# A nanobody against AlkB, mutant by mutant

Our target was the alpha-ketoglutarate-dependent dioxygenase AlkB from Actinomycetota.

Target sequence: MTLFDRGDVRQLLPYDGEVWYHTDVFTLTEAREHLIALVDETPWESRNIVLFGREVPQPRLACWYGDRAYTYSGLTLEPRDFTPRLRELAEVAAGFADCSFNTVLANLYRDGHDSMGWHADDERELGSEPVIASLSFGAVRRFRFRHRESREVVEVALEPGSVLVMRGLTQHCWMHDLPKTTKVTEPRVNLTFRHIA

Starting nanobody, numbered sequentially along the chain: EVQLVESGGGVVQPGGSLRLSCAASGFISGIKFVYWYRQAAGIERELIARILTKGYIYYVDSVKGRFTISRDNSENTMYLQMNSLRAEDTGLYYCAAFSSSIRLGIAEYYWGQGTLVTVSS

Every structure and outcome here was predicted by computation, and none was measured.

## F98->D

A note on F98->D, in the nanobody's CDR3: predicted binding went down. The phenylalanine had rested against target H22 and F96, and with aspartate there was no reliable pose. A short, charged side chain was probably a poor substitute beside those rings. The starting sequence remained the working design.

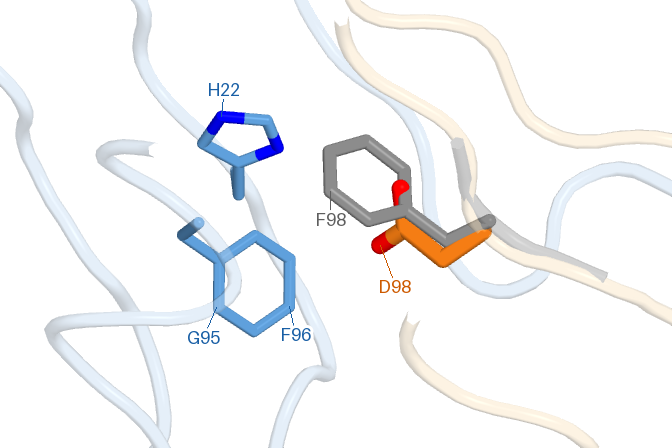
F98->D laid onto the earlier pose, with the old side chain gray, the new one orange, and target H22, G95 and F96 blue. Here and below, any dashes link polar atoms that lie close in one sampled model; only those that persist from model to model count as bonds in the text.

## R50->Q

For binding to the target, R50->Q was predicted to be detrimental. This CDR2 arginine had formed a salt bridge with target E30 and a hydrogen bond to the backbone of target V25. Glutamine is shorter and neutral, which may be why the mutant could not be placed with confidence.

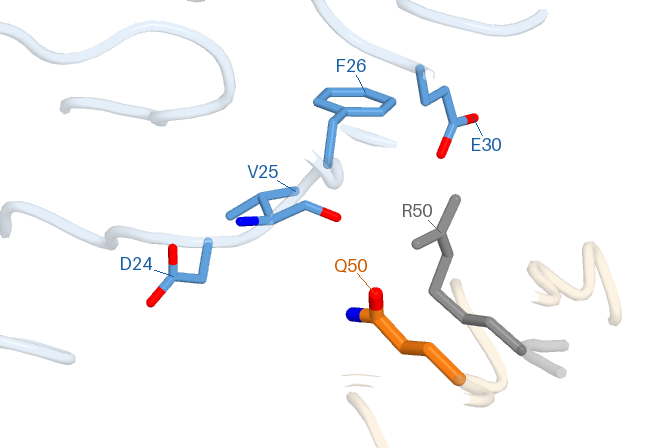
R50->Q beside target D24, V25, F26 and E30.

## R50->E

R50->E was evaluated for its effect on binding, and the computed call was unfavorable. Again no trustworthy pose emerged. Think of what the old arrangement would have required: a negative side chain facing target E30, with likely repulsion in place of a salt bridge. The arginine stayed.

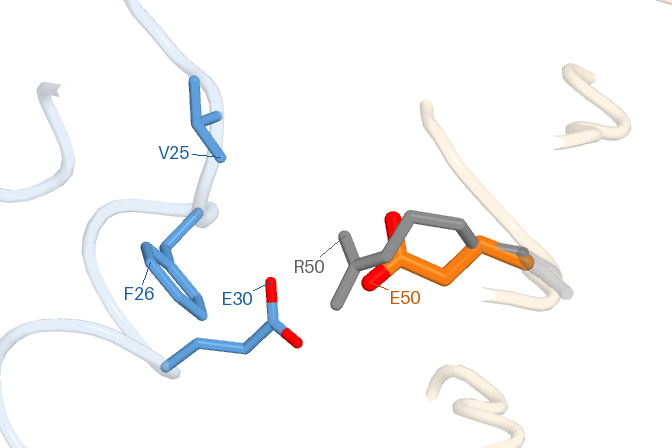
R50->E laid onto the earlier pose, near target V25, F26 and E30.

## I102->F and Y109->M

The predicted outcome of I102->F with Y109->M for engagement of the target was a loss. In CDR3, I102 had packed against target A97, D98 and R167, with backbone hydrogen bonds to D98 and R167. Nanobody Y109 had touched target G7 and V9 and hydrogen-bonded to the G7 backbone. The mutant's placement was uncertain, and either the bulkier phenylalanine or the missing tyrosine could have been responsible.

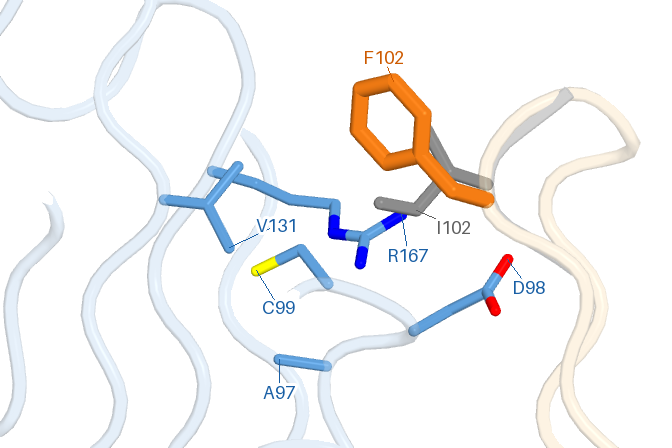
I102->F beside target A97, D98, C99, V131 and R167.

## F33->I

There was reason to expect that F33->I made binding weaker. In CDR1, F33 had lain against V92, G95 and F96 on a target helix, and isoleucine gave no convincing pose. Hydrophobicity alone was apparently insufficient. Glycine leaves a shallow spot on a helix, which a flat ring may cover better than a branched chain.

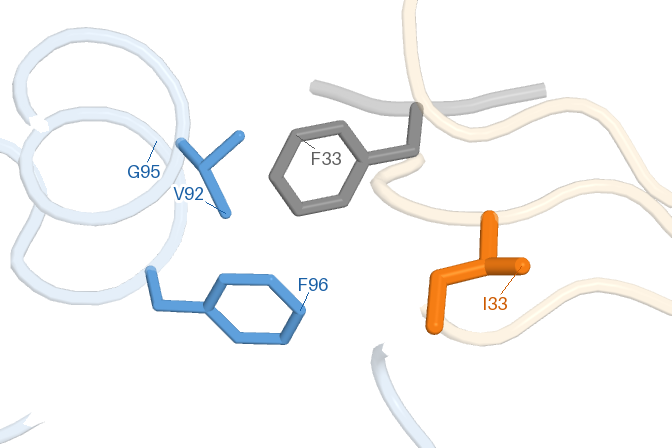
F33->I beside target V92, G95 and F96.

## S100->Y and I102->Y

S100->Y with I102->Y: a worse binder, by prediction. The small CDR3 serine had hydrogen-bonded to the backbone of target G95, while the isoleucine had sat against target A97, D98 and R167. The tyrosines may have crowded this stretch, but there was no dependable pose to inspect, and we could not divide the blame.

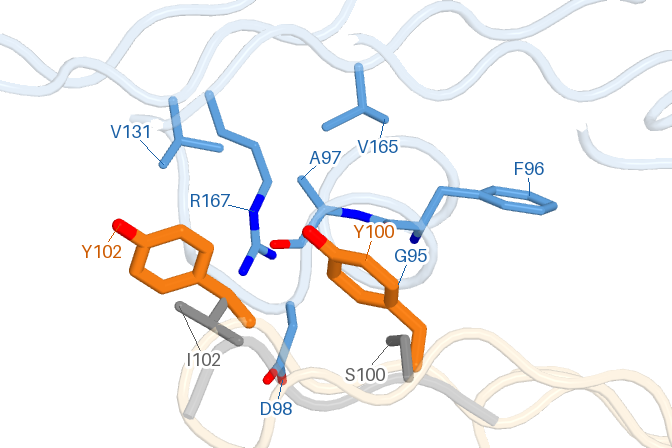
S100->Y and I102->Y laid onto the earlier pose, near target G95, F96, A97, D98 and R167.

## Y109->N

A note on Y109->N: modelled binding went down. The CDR3 tyrosine had reached target G7 and V9, and without it the nanobody found no well-defined position. Asparagine can form hydrogen bonds, but it probably lacked the reach and packing surface of the ring. The working design was still the starting one.

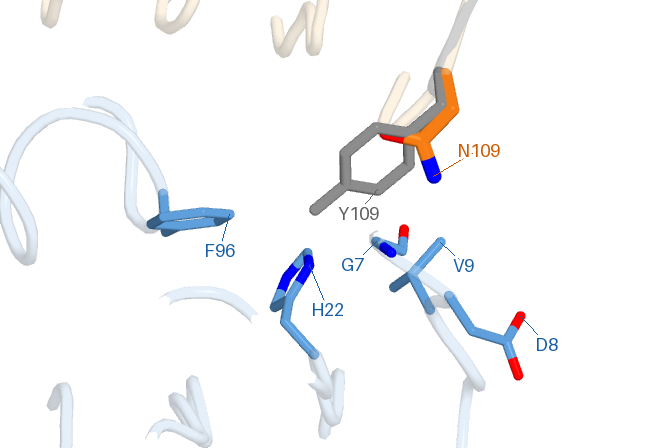
Y109->N laid onto the earlier pose, near target G7, D8, V9, H22 and F96.

## F33->L and L52->K

For predicted binding, F33->L with L52->K was detrimental. Both original residues, from CDR1 and CDR2 respectively, had leaned on target V92, and the ring had also covered target G95 and F96. The mutant had no reliable pose. Losing the ring or bringing a charge to this hydrophobic patch could each have hurt.

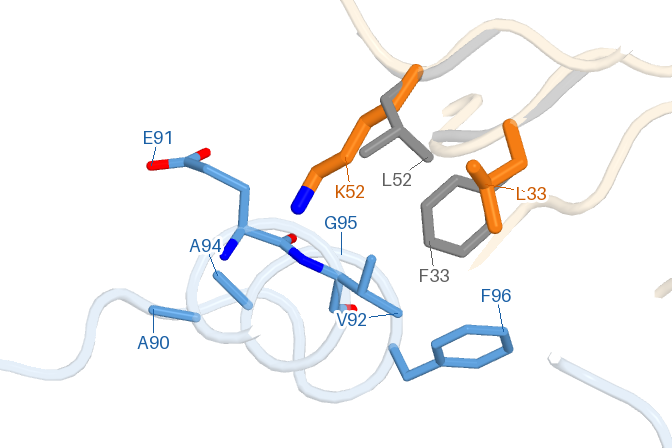
F33->L and L52->K laid onto the earlier pose, near target E91, V92, G95 and F96.

## F33->T

F33->T was evaluated next, and the prediction for binding was unfavorable. The ring's contacts with target V92, G95 and F96 gave way to an uncertain placement. Threonine is branched like isoleucine, but smaller and more polar, so it presumably also failed to cover that face of the helix.

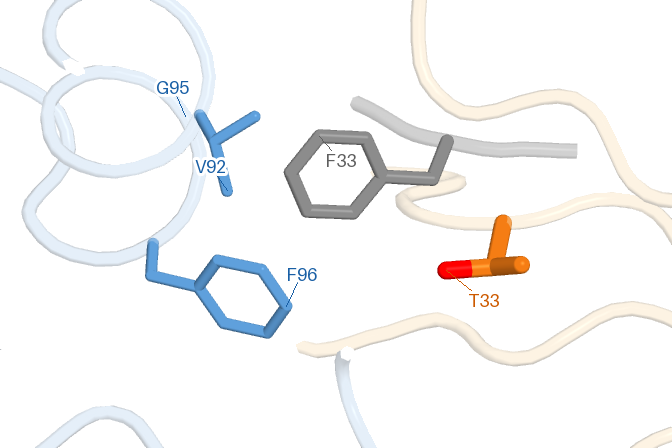
F33->T beside target V92, G95 and F96.

## R50->E and F98->S

The computed outcome of R50->E with F98->S was a loss of binding. This mutant gave up both the arginine that met target V25 and E30 and the ring that met target H22 and F96, and it yielded no credible pose. The charge reversal had already been unfavorable alone, so the serine's share remained unknown.

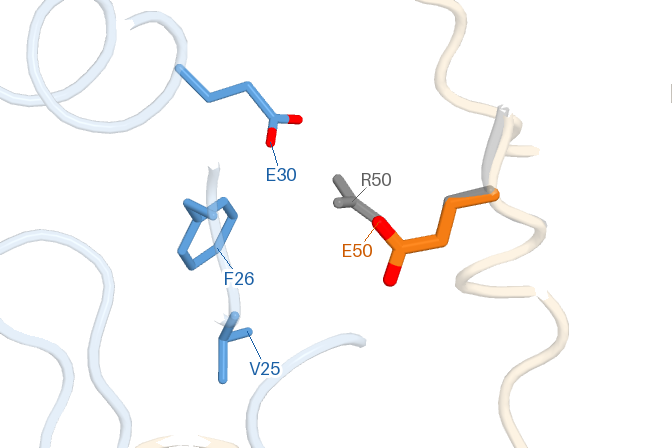
R50->E from the double mutant, laid onto the earlier pose near target V25, F26 and E30.

## G105->N

There was reason to expect that G105->N made binding neither stronger nor weaker. The CDR3 glycine had only grazed target R167, whereas asparagine hydrogen-bonded to it. Elsewhere, nanobody Y56 traded packing on target E91 for a hydrogen bond to target H34, and nanobody Y58 moved from target E30 to T27. So new hydrogen bonds brought no clear net gain, and the mutation was not kept.

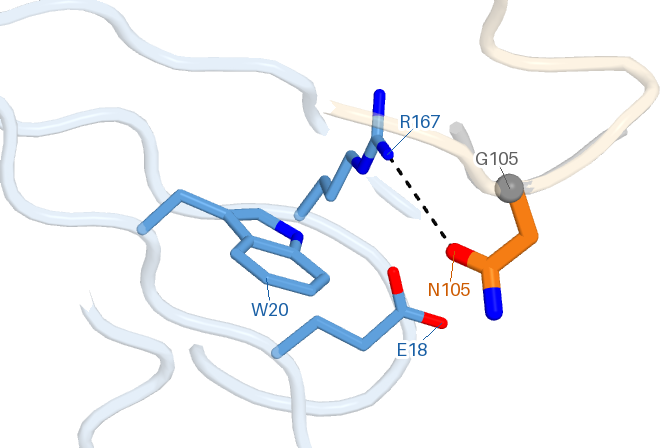
G105->N beside target E18, W20 and R167.

## I102->R

I102->R: a far better binder, as modelled. Like isoleucine, this CDR3 arginine packed on target D98 and made a backbone hydrogen bond to it, but it gave up target A97 and R167 and reached V131. A long, positive side chain may have suited the surroundings of acidic D98, although no salt bridge appeared.

The whole pose also shifted. Nanobody T53 came against target E91 and V92, and nanobody Y56 exchanged target E91 for F26. Nanobody Y58 left target E30, and Y109 lost its hydrogen bond to target G7. The gain may therefore have owed something to this wider rearrangement. This mutant became the working design.

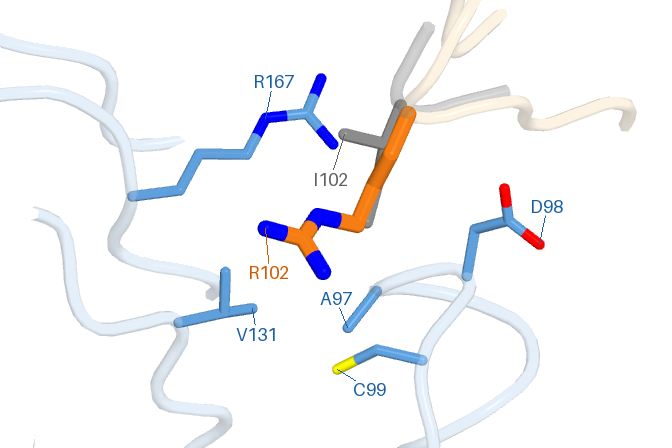
I102->R beside target A97, D98, C99, V131 and R167.

## A107->S and E108->A

A note on A107->S with E108->A, both in CDR3: predicted binding went up. A107 had just brushed target V9 and R167, while the serine packed against target W20. Nanobody S100 also gained a hydrogen bond to the backbone of target F96.

Position 108 had no consistent contact before or after, though removing its charge could have acted indirectly. Neither mutation could take the credit alone, and both joined R102 in the working design.

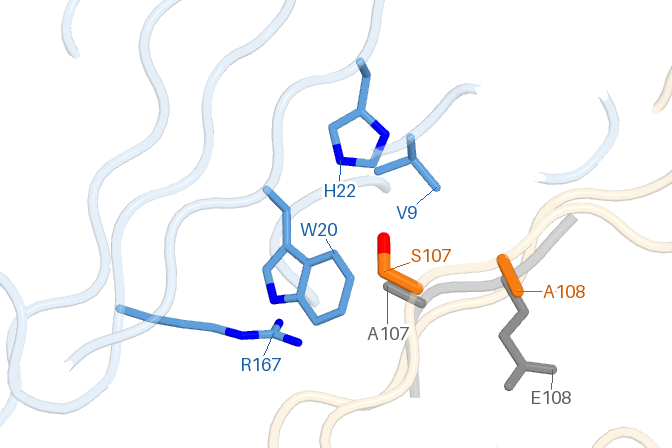
A107->S and E108->A with target V9, W20, H22 and R167.

## T53->R and S100->A

For binding to the target, T53->R with S100->A was computed to be detrimental. In CDR2, threonine had packed on target E91 and V92; arginine kept E91 and formed a salt bridge with target E88. But the CDR3 alanine lost serine's hydrogen bonds to the backbone of target G95 and F96, and nanobody Y56 came off target H34. Those losses may have outweighed the salt bridge, though the mutations were not separated. Neither was kept.

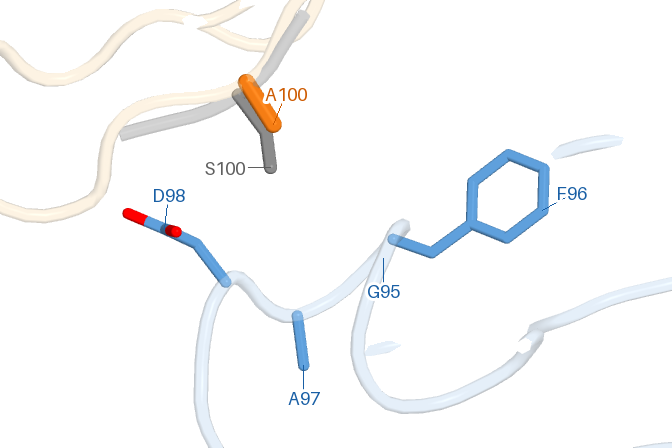
S100->A beside target G95, F96, A97 and D98.

## Y56->L

Y56->L was evaluated for its effect on binding, and the predicted call was favorable. The CDR2 tyrosine had touched target F26, H34, E88, L89 and V92, whereas leucine touched only E88. Nanobody S100 also lost its hydrogen bond to target F96. The contacts did not explain this gain, though perhaps the smaller side chain fitted more easily. Leucine went into the working design.

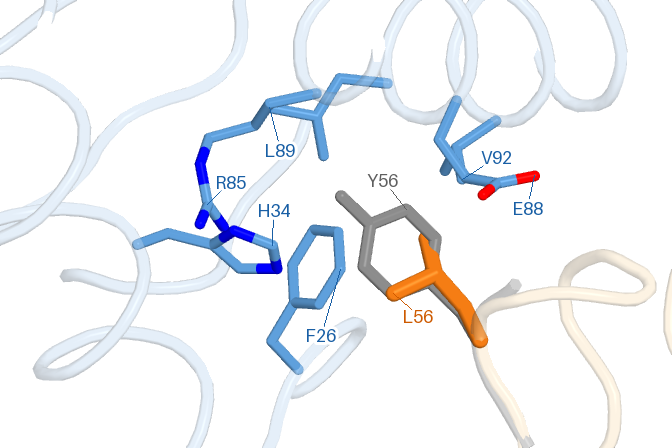
Y56->L beside target F26, H34, R85, E88, L89 and V92.

## S100->T

The modelled outcome of S100->T for engagement of the target was a loss. Serine's hydrogen bond to the backbone of target G95 disappeared, and threonine packed on target D98 instead, while nanobody R102 gained contact with target R167. Notice that the hydroxyl was still there; the extra methyl probably kept it from lining up. Serine stayed.

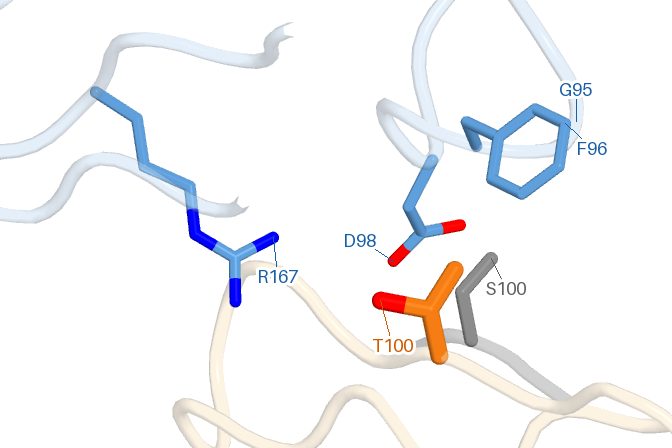
S100->T beside target G95, F96, D98 and R167.

## F33->L

There was reason to expect that F33->L, now on its own, made binding far weaker. The ring had still been lying on target V92, G95 and F96, and with leucine the nanobody could no longer be placed reliably. As with isoleucine and threonine, the likely problem was the missing broad, flat surface. The working design kept its phenylalanine.

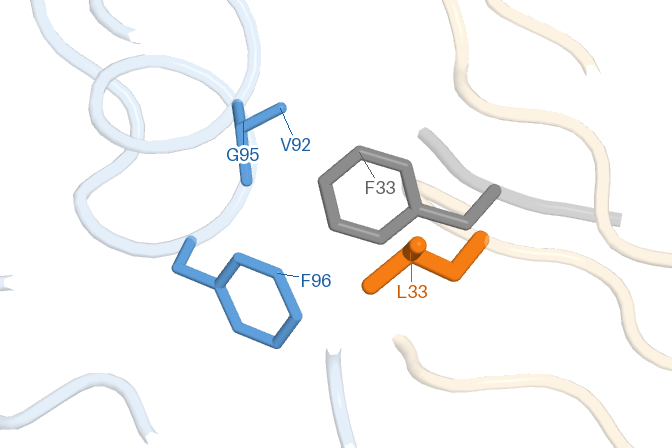
F33->L beside target V92, G95 and F96.

## What the predictions favored

The best design in the series carried Y56->L, I102->R, A107->S and E108->A. Its predicted binding was far better than the start's, and its interface was modelled with confidence.

Final sequence: EVQLVESGGGVVQPGGSLRLSCAASGFISGIKFVYWYRQAAGIERELIARILTKGLIYYVDSVKGRFTISRDNSENTMYLQMNSLRAEDTGLYYCAAFSSSRRLGISAYYWGQGTLVTVSS

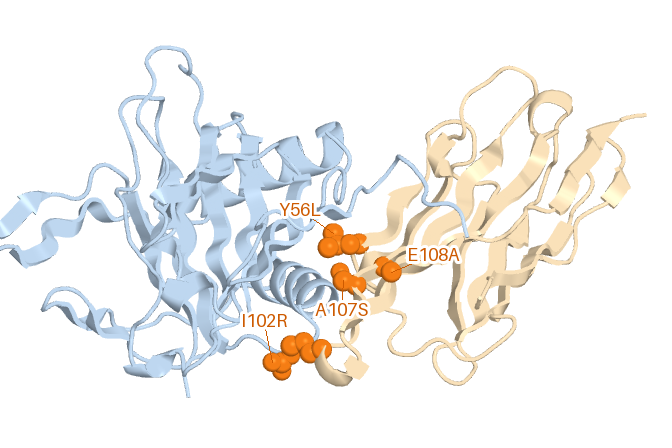
The whole final complex, with the target pale blue, the nanobody pale orange, and side chains that differ from the start as orange spheres.

So what did this target want from a binder? The predictions favored aromatic rings at nanobody position 33, over target V92, G95 and F96, and at position 98, against target H22 and F96. They favored arginine at 50 for target E30 and the V25 backbone, a small serine at 100 for the target G95 backbone, and tyrosine at 109 beside target V9. Nanobody K32 also formed a salt bridge with target D98, although it was never varied.

Around that core, arginine at nanobody 102, beside target D98, gave the largest predicted gain. Leucine was preferred to tyrosine at 56, and S107 and A108 were favored as a pair. The changes to avoid, by these predictions, were non-aromatic replacements at 33, an acid at 98, a neutral or negative residue at 50, extra bulk at 100, and a short polar side chain at 109.